Mutating a nanobody against an archaeal DUF357 protein

The target is a DUF357 domain-containing protein from Candidatus Aenigmatarchaeota archaeon.

Target sequence: MTEDLQTIAEREVARVDSIVERMSVIDQDRAASLRGVLMSYYQDCKGFFQAGKYLQCIEAAFICWAYVDAGLHLKVFSVPEDMQDIFTV

Starting nanobody, numbered sequentially rather than by an antibody scheme: QVQLQESGGGLVQAGGSLRLSCAASGSSFSGLVMGWYRQAPGKEREFVAGIVGRIFTVYADSVKGRFTISRDNDTVYLQMNSLKPEDTAVYYCAAFRLISGGGSDDYEYWGQGTQVTVSS

All structures and outcomes here are computed, not measured, with each effect judged by comparing predicted interfaces.

Variant 1. Val33Thr/Gly53Leu/Ser100Pro/Gly103Tyr is a poorer predicted binder than the starting nanobody, our first parent sequence. Tyr103 in CDR3 adds contact with target Gly47 and Phe48, and Thr33 hydrogen-bonds to target Glu59. However, position 53 loses its backbone bond to that glutamate, and positions 100 and 101 lose their bonds to target Ser40, which may outweigh the gains. The parent sequence stays unless a variant improves on it.

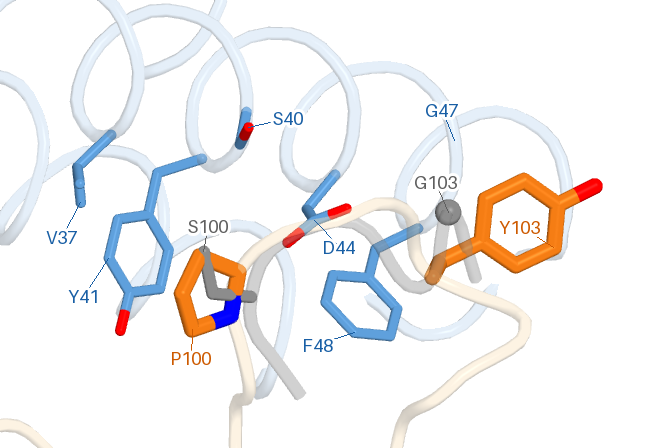
Gly103Tyr and Ser100Pro near target Ser40, Tyr41, Asp44 and Phe48, with old side chains gray, new ones orange and target residues blue. Here and below, any dashes link polar atoms that lie close in one sampled model; the text counts only contacts that most of the models share.

Variant 2. Val33Thr/Ser104Gly is expected to enhance affinity and becomes the parent sequence. In CDR1, threonine keeps valine's contact with target Leu55 while its hydroxyl bonds to target Glu59. Gly104 gives up serine's backbone bond to target Lys53 and only grazes the surface, perhaps letting CDR3 settle more comfortably. Either mutation could supply the gain.

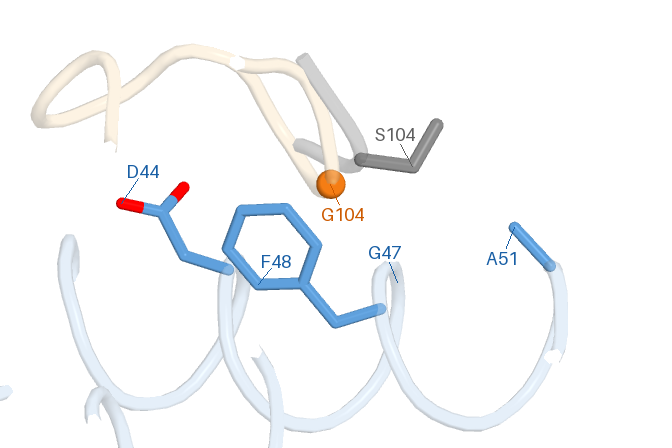
Ser104Gly beside target Asp44, Gly47 and Phe48.

Variant 3. With Phe56Asn/Gly104Trp, predicted affinity is much lower. Asn56 in CDR2 still meets target Phe62 but no longer reaches target Ile58, weakening a hydrophobic patch. Trp104 spreads over the target from Asp44 to Ala51 and bonds to Asp44 through its backbone, while binder Gly102 loses its own bond there. The bulky ring may distort the loop.

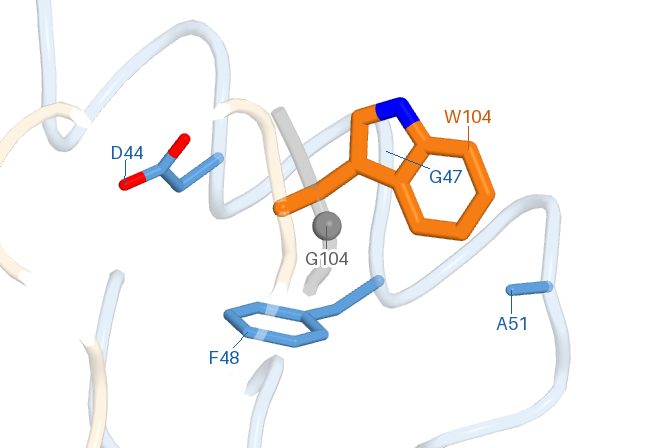
Gly104Trp against target Asp44, Gly47, Phe48 and Ala51.

Variant 4. Val52Ala/Leu98Phe is predicted to be very harmful, and no reliable complex emerges. In the parent sequence, Val52 rests against target Ile58, Glu59 and Phe62, while Leu98 sits among target Phe48, Gln56, Glu59 and Ala60. Alanine may underfill the first site, and phenylalanine may crowd the second.

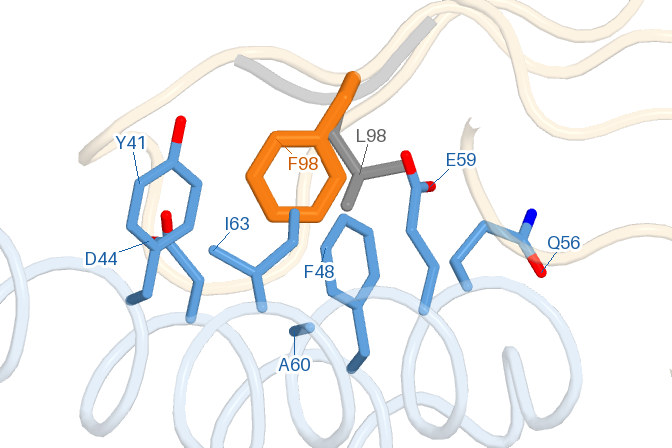
Leu98Phe among target Phe48, Gln56, Glu59 and Ala60.

Variant 5. Thr33Val/Gly35Glu is expected to reduce affinity sharply. Valine removes the hydroxyl that bonds to target Glu59, and glutamate puts a charge where Gly35 just brushes the hydrophobic target Leu55. Burying that charge could be costly, though the binding mode is too uncertain to tell.

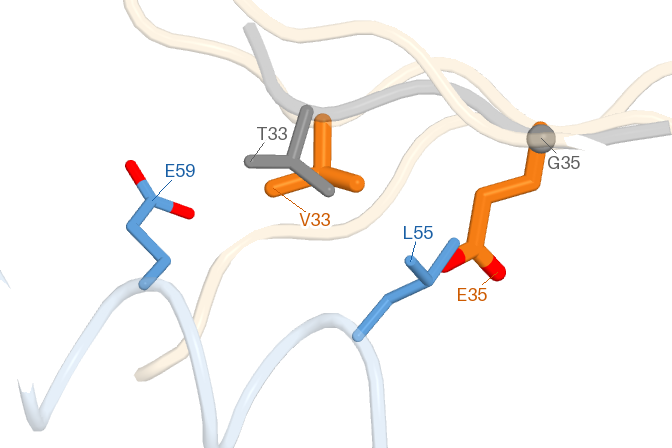
Thr33Val and Gly35Glu near target Leu55 and Glu59, laid onto the parent sequence's pose.

Variant 6. Gly50Met/Phe96Asn/Gly103Ser/Asp106Lys is a far poorer predicted binder, with no dependable placement. The parent sequence's Asp106 forms a salt bridge with target Lys53, which a lysine would be likely to repel. Asn96 also removes the ring lying against target Gln56, and Met50 adds bulk near target Leu55, so several causes are plausible.

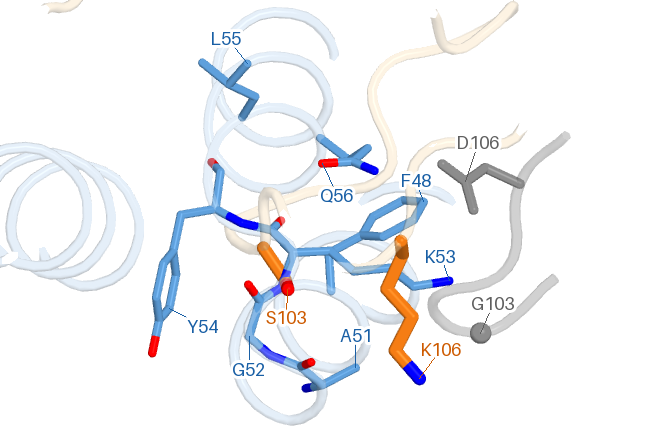
Asp106Lys and Gly103Ser with target Phe48, Lys53 and Gln56, laid onto the parent sequence's pose.

Variant 7. Predicted affinity is far lower for Met34Phe/Val58Ala/Phe96Tyr/Asp106Asn. Neutral Asn106 stays against target Phe48 but loses the salt bridge to target Lys53 and the hydrogen bond to target Gln56. Ala58 in CDR2 is too short to keep valine's contact with target Leu5. Positions 34 and 96 retain their contacts, so the visible losses lie elsewhere.

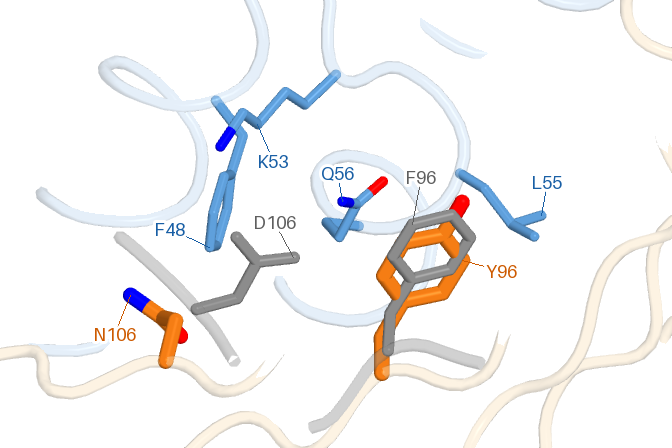
Asp106Asn and Phe96Tyr near target Phe48, Lys53 and Gln56.

Variant 8. Gly35Val/Gly101His is predicted to be severely harmful, leaving the nanobody's position unresolved. In the parent sequence, Gly101 hydrogen-bonds through its backbone to target Ser40 and Asp44. So close an approach may leave no room for histidine, and valine at 35 may crowd the surface facing target Leu55.

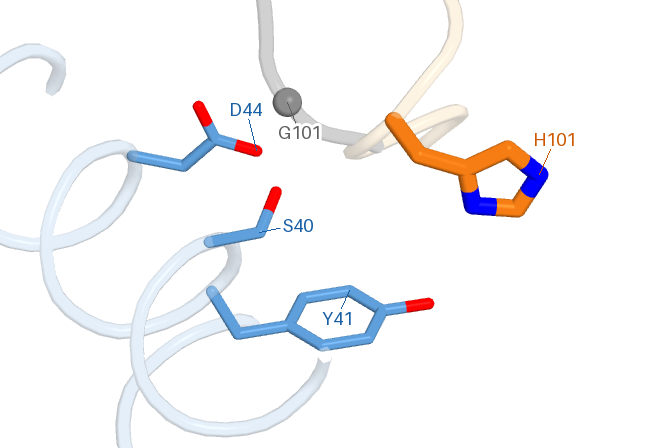
Gly101His beside target Ser40, Tyr41 and Asp44.

Variant 9. Gly50Ser/Phe96Tyr is expected to reduce affinity greatly. Each mutation introduces a hydroxyl, one near target Leu55 and the other on the ring that meets target Gln56. No trustworthy complex results, but such small additions suggest a snug region with little tolerance for polar groups.

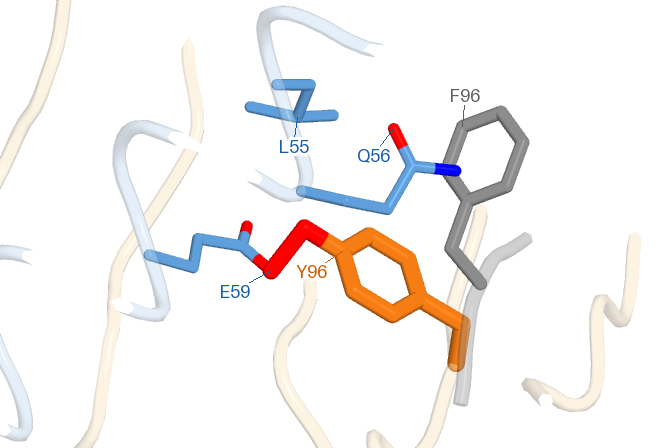
Phe96Tyr near target Leu55, Gln56 and Glu59.

Variant 10. Thr33Asn/Val58Leu is a much poorer predicted binder, and its docking is uncertain. Asparagine can donate a hydrogen bond but lacks threonine's compact shape for fitting between target Leu55 and Glu59. Leucine lengthens the side chain facing target Leu5. Shape may therefore matter as much as chemical class.

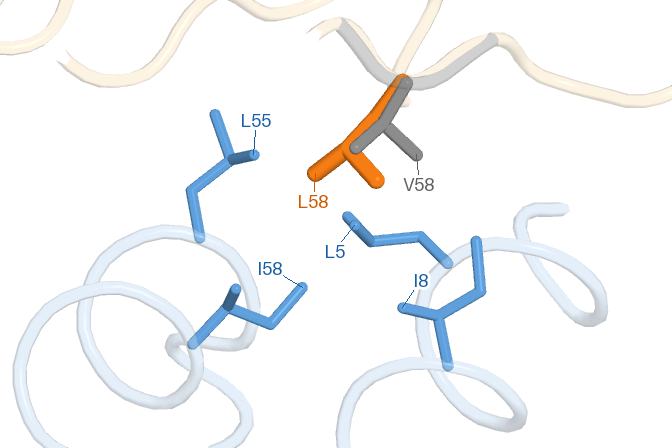
Val58Leu near target Leu5, Ile8 and Ile58, laid onto the parent sequence's pose.

Variant 11. For Tyr59His/Gly104Pro, predicted affinity is lower. Position 59 makes no lasting contact either way. Pro104 leans on target Phe48 and gains a backbone bond to target Lys53, but binder Gly102 and Gly103 both let go of target Asp44. The rigid proline probably reshapes the loop at their expense.

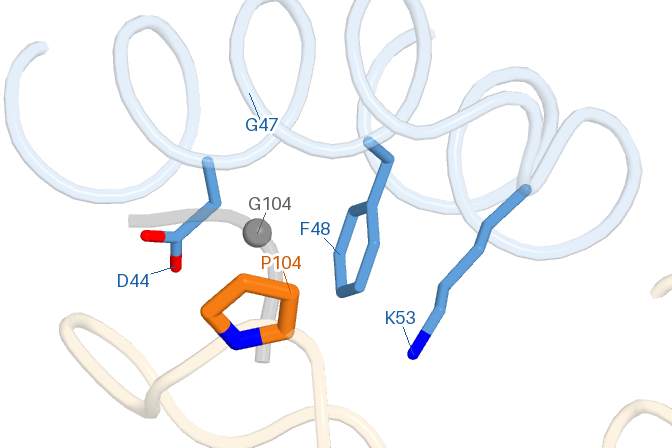
Gly104Pro beside target Asp44, Phe48 and Lys53.

Variant 12. Phe96Leu/Leu98Met/Gly104Ser/Asp106Val is predicted to be highly harmful. Positions 96, 98 and 106 all touch target Gln56 in the parent sequence, and valine can form neither of aspartate's bonds to target Lys53 and Gln56. Remodelling this cluster at once may be too much, although no credible complex is available to show why.

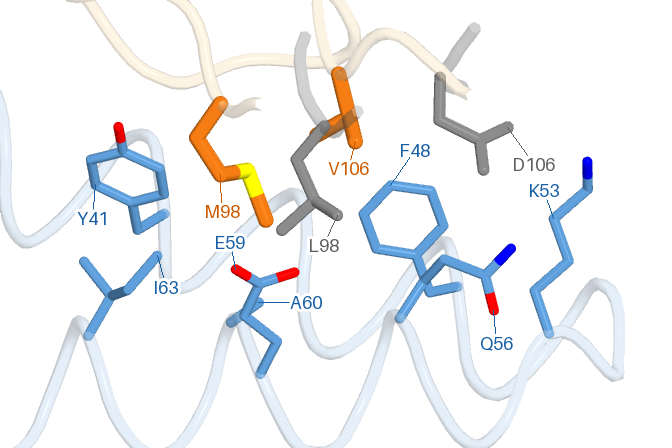
Leu98Met and Asp106Val near target Phe48, Lys53, Gln56 and Glu59.

Variant 13. Arg54Gly/Leu98Ile/Ser100Pro/Asp105Thr is a better predicted binder and becomes the parent sequence. Ile98 keeps leucine's contacts with target Phe48, Glu59 and Ala60 but leaves Gln56. Pro100 lies against target Tyr41 as serine did, and positions 54 and 105 contribute little contact. The contacts do not explain the gain, though proline might stiffen CDR3 in a useful shape.

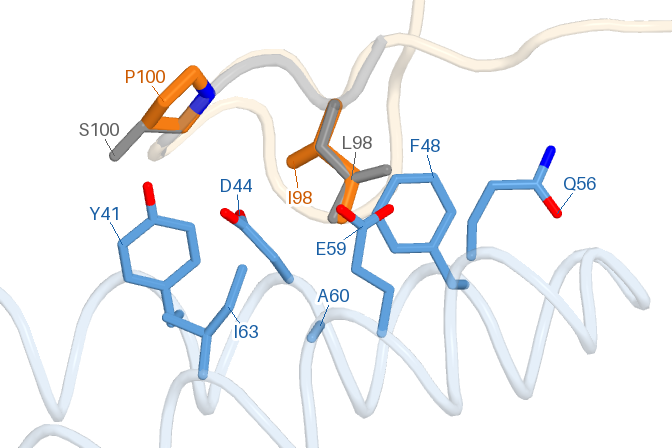
Leu98Ile and Ser100Pro near target Tyr41, Phe48, Glu59 and Ala60.

Variant 14. Thr33Val/Phe56His/Gly102Pro/Asp106Trp is expected to reduce affinity substantially. Pro102, which has no backbone NH, loses the bond to target Asp44, as does neighbouring Gly103. Trp106 covers target Phe48 and Lys53 without the salt bridge, and Val33 cannot hydrogen-bond to target Glu59. New backbone bonds from binder Gly53 and Gly104 apparently fail to compensate.

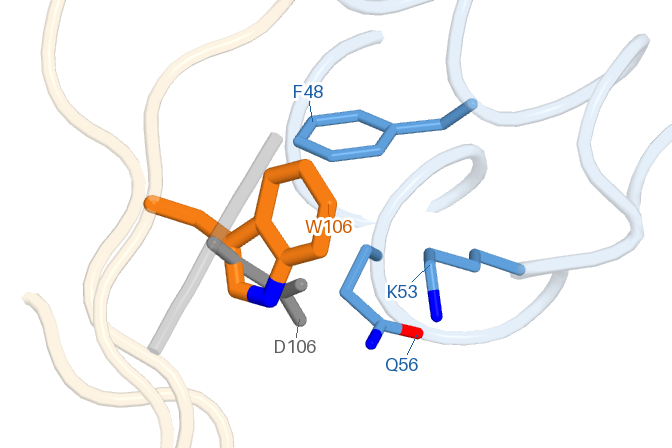
Asp106Trp against target Phe48, Lys53 and Gln56.

Variant 15. Phe96Ser/Asp106Glu gives far lower predicted affinity and no convincing complex. Glutamate preserves the charge that pairs with target Lys53 but extends its reach, while serine strips away the ring against target Gln56. Keeping the negative charge is evidently insufficient in this combination.

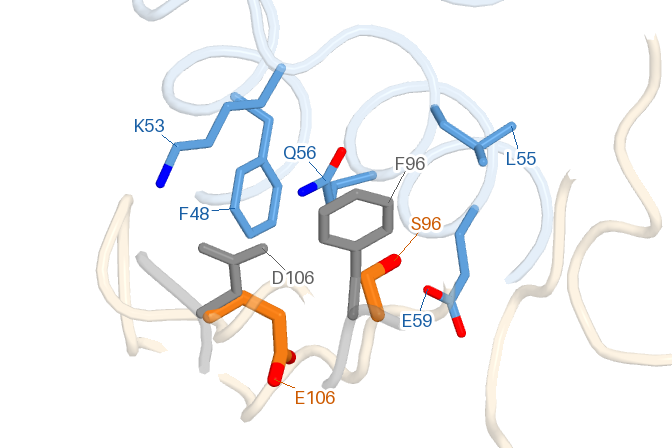
Asp106Glu and Phe96Ser near target Lys53, Leu55 and Gln56.

Variant 16. Gly53Leu/Asp106Ser is predicted to be harmless but no improvement, so the parent sequence stands. Ser106 loses the salt bridge yet keeps the hydrogen bond to target Gln56 and the contact with target Phe48. Leu53 in CDR2 adds contact with target Glu59 and Phe62. Either the salt bridge is dispensable or leucine offsets its loss.

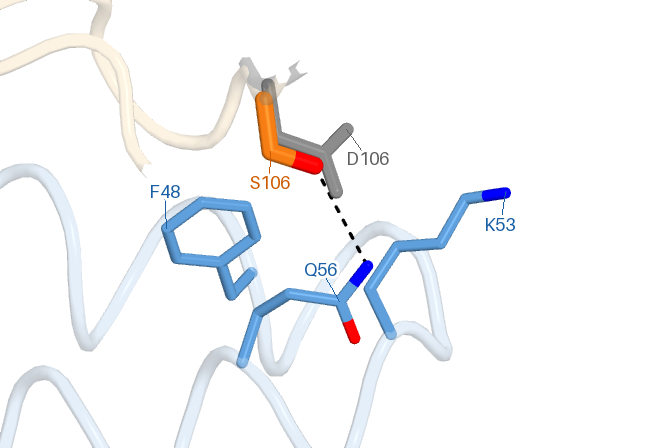
Asp106Ser beside target Phe48, Lys53 and Gln56.

Variant 17. Gly50Leu/Phe96Thr/Ile99Val/Asp106Gly is a far poorer predicted binder that finds no well-defined position. Thr96 and Gly106 remove much of the binder surface around target Gln56, while Leu50 may collide with target Leu55. Ile99 only skims target Asp44, making its replacement a less likely cause.

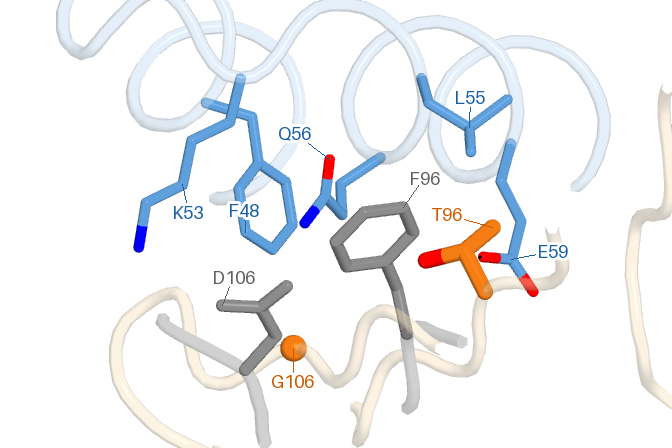
Phe96Thr and Asp106Gly near target Phe48, Lys53, Leu55 and Gln56.

Variant 18. Thr33Val/Gly103Phe is predicted to be harmful. Phe103 keeps the backbone bond to target Asp44 and adds contact with target Gly47, Phe48 and Ala51. However, position 33 loses its hydrogen bond to target Glu59, and binder Asp106 loses its bond to target Gln56. As with tyrosine in variant 1, the extra aromatic surface seems not to repay losses elsewhere.

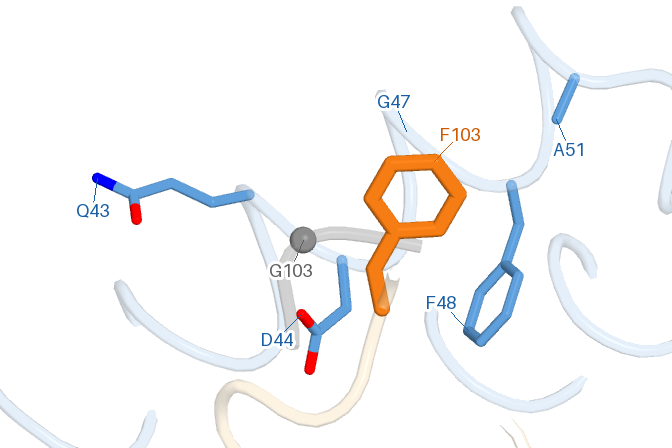
Gly103Phe against target Asp44, Gly47, Phe48 and Ala51.

Variant 19. Thr33Lys/Gly102Tyr/Gly103His/Thr105Ser is expected to reduce affinity steeply, and the modelled complex is unreliable. Rings replace the glycines whose backbones bond to target Asp44, possibly obstructing their approach. Lysine could in principle pair with target Glu59, but may be too long for the space beside target Leu55.

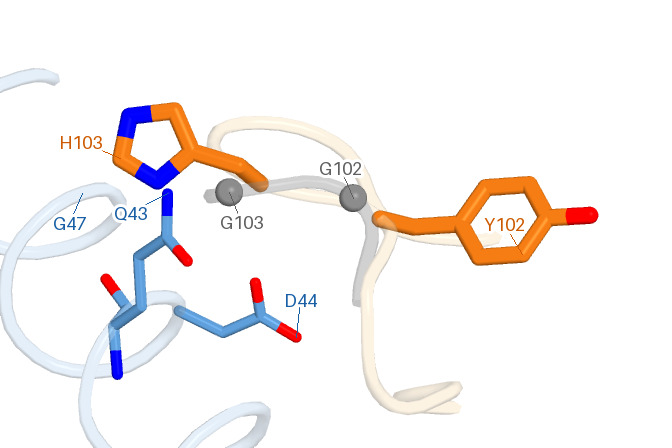
Gly103His and Gly102Tyr near target Gln43, Asp44 and Gly47.

The best design is variant 13, a far better predicted binder than the start, with a confidently modelled interface. It carries Val33Thr/Arg54Gly/Leu98Ile/Ser100Pro/Ser104Gly/Asp105Thr.

Final sequence: QVQLQESGGGLVQAGGSLRLSCAASGSSFSGLTMGWYRQAPGKEREFVAGIVGGIFTVYADSVKGRFTISRDNDTVYLQMNSLKPEDTAVYYCAAFRIIPGGGGTDYEYWGQGTQVTVSS

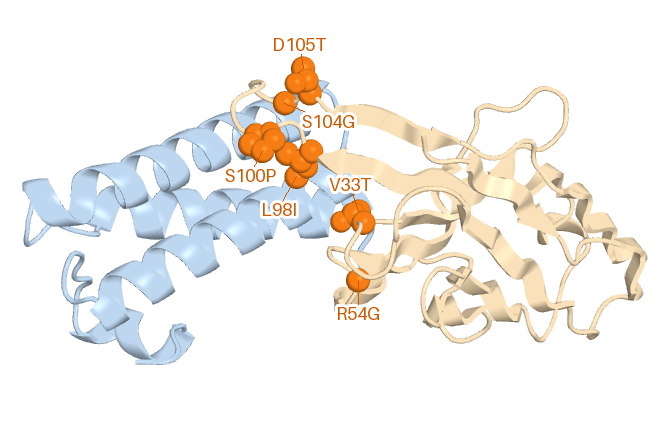
The final complex, with the target pale blue, the nanobody pale orange and side chains that differ from the start as orange spheres.

What does this target want? Since mutations always came in groups, individual preferences remain inferences. The predictions favor hydrophobic cover for its Leu5, Leu55, Ile58 and Phe62, supplied by binder framework Phe47 and by Val52, Phe56 and Val58, with a small hydrogen-bonding threonine at 33 facing target Glu59. In CDR3 they favor Phe96 against target Gln56, a branched aliphatic residue at 98 against target Phe48, and proline or serine at 100 beside target Tyr41. Glycines at 101 to 103 present backbone to target Ser40 and Asp44, and a further glycine at 104 appears to suit the loop. Binder Asp106 and Glu108 pair with target Lys53, although serine at 106 is tolerated alongside Leu53.

The predictions argue against rings in the glycine run, side chains at binder positions 35 and 50, and replacing Phe96. At 106, they disfavor residues that give up the hydrogen bond to target Gln56.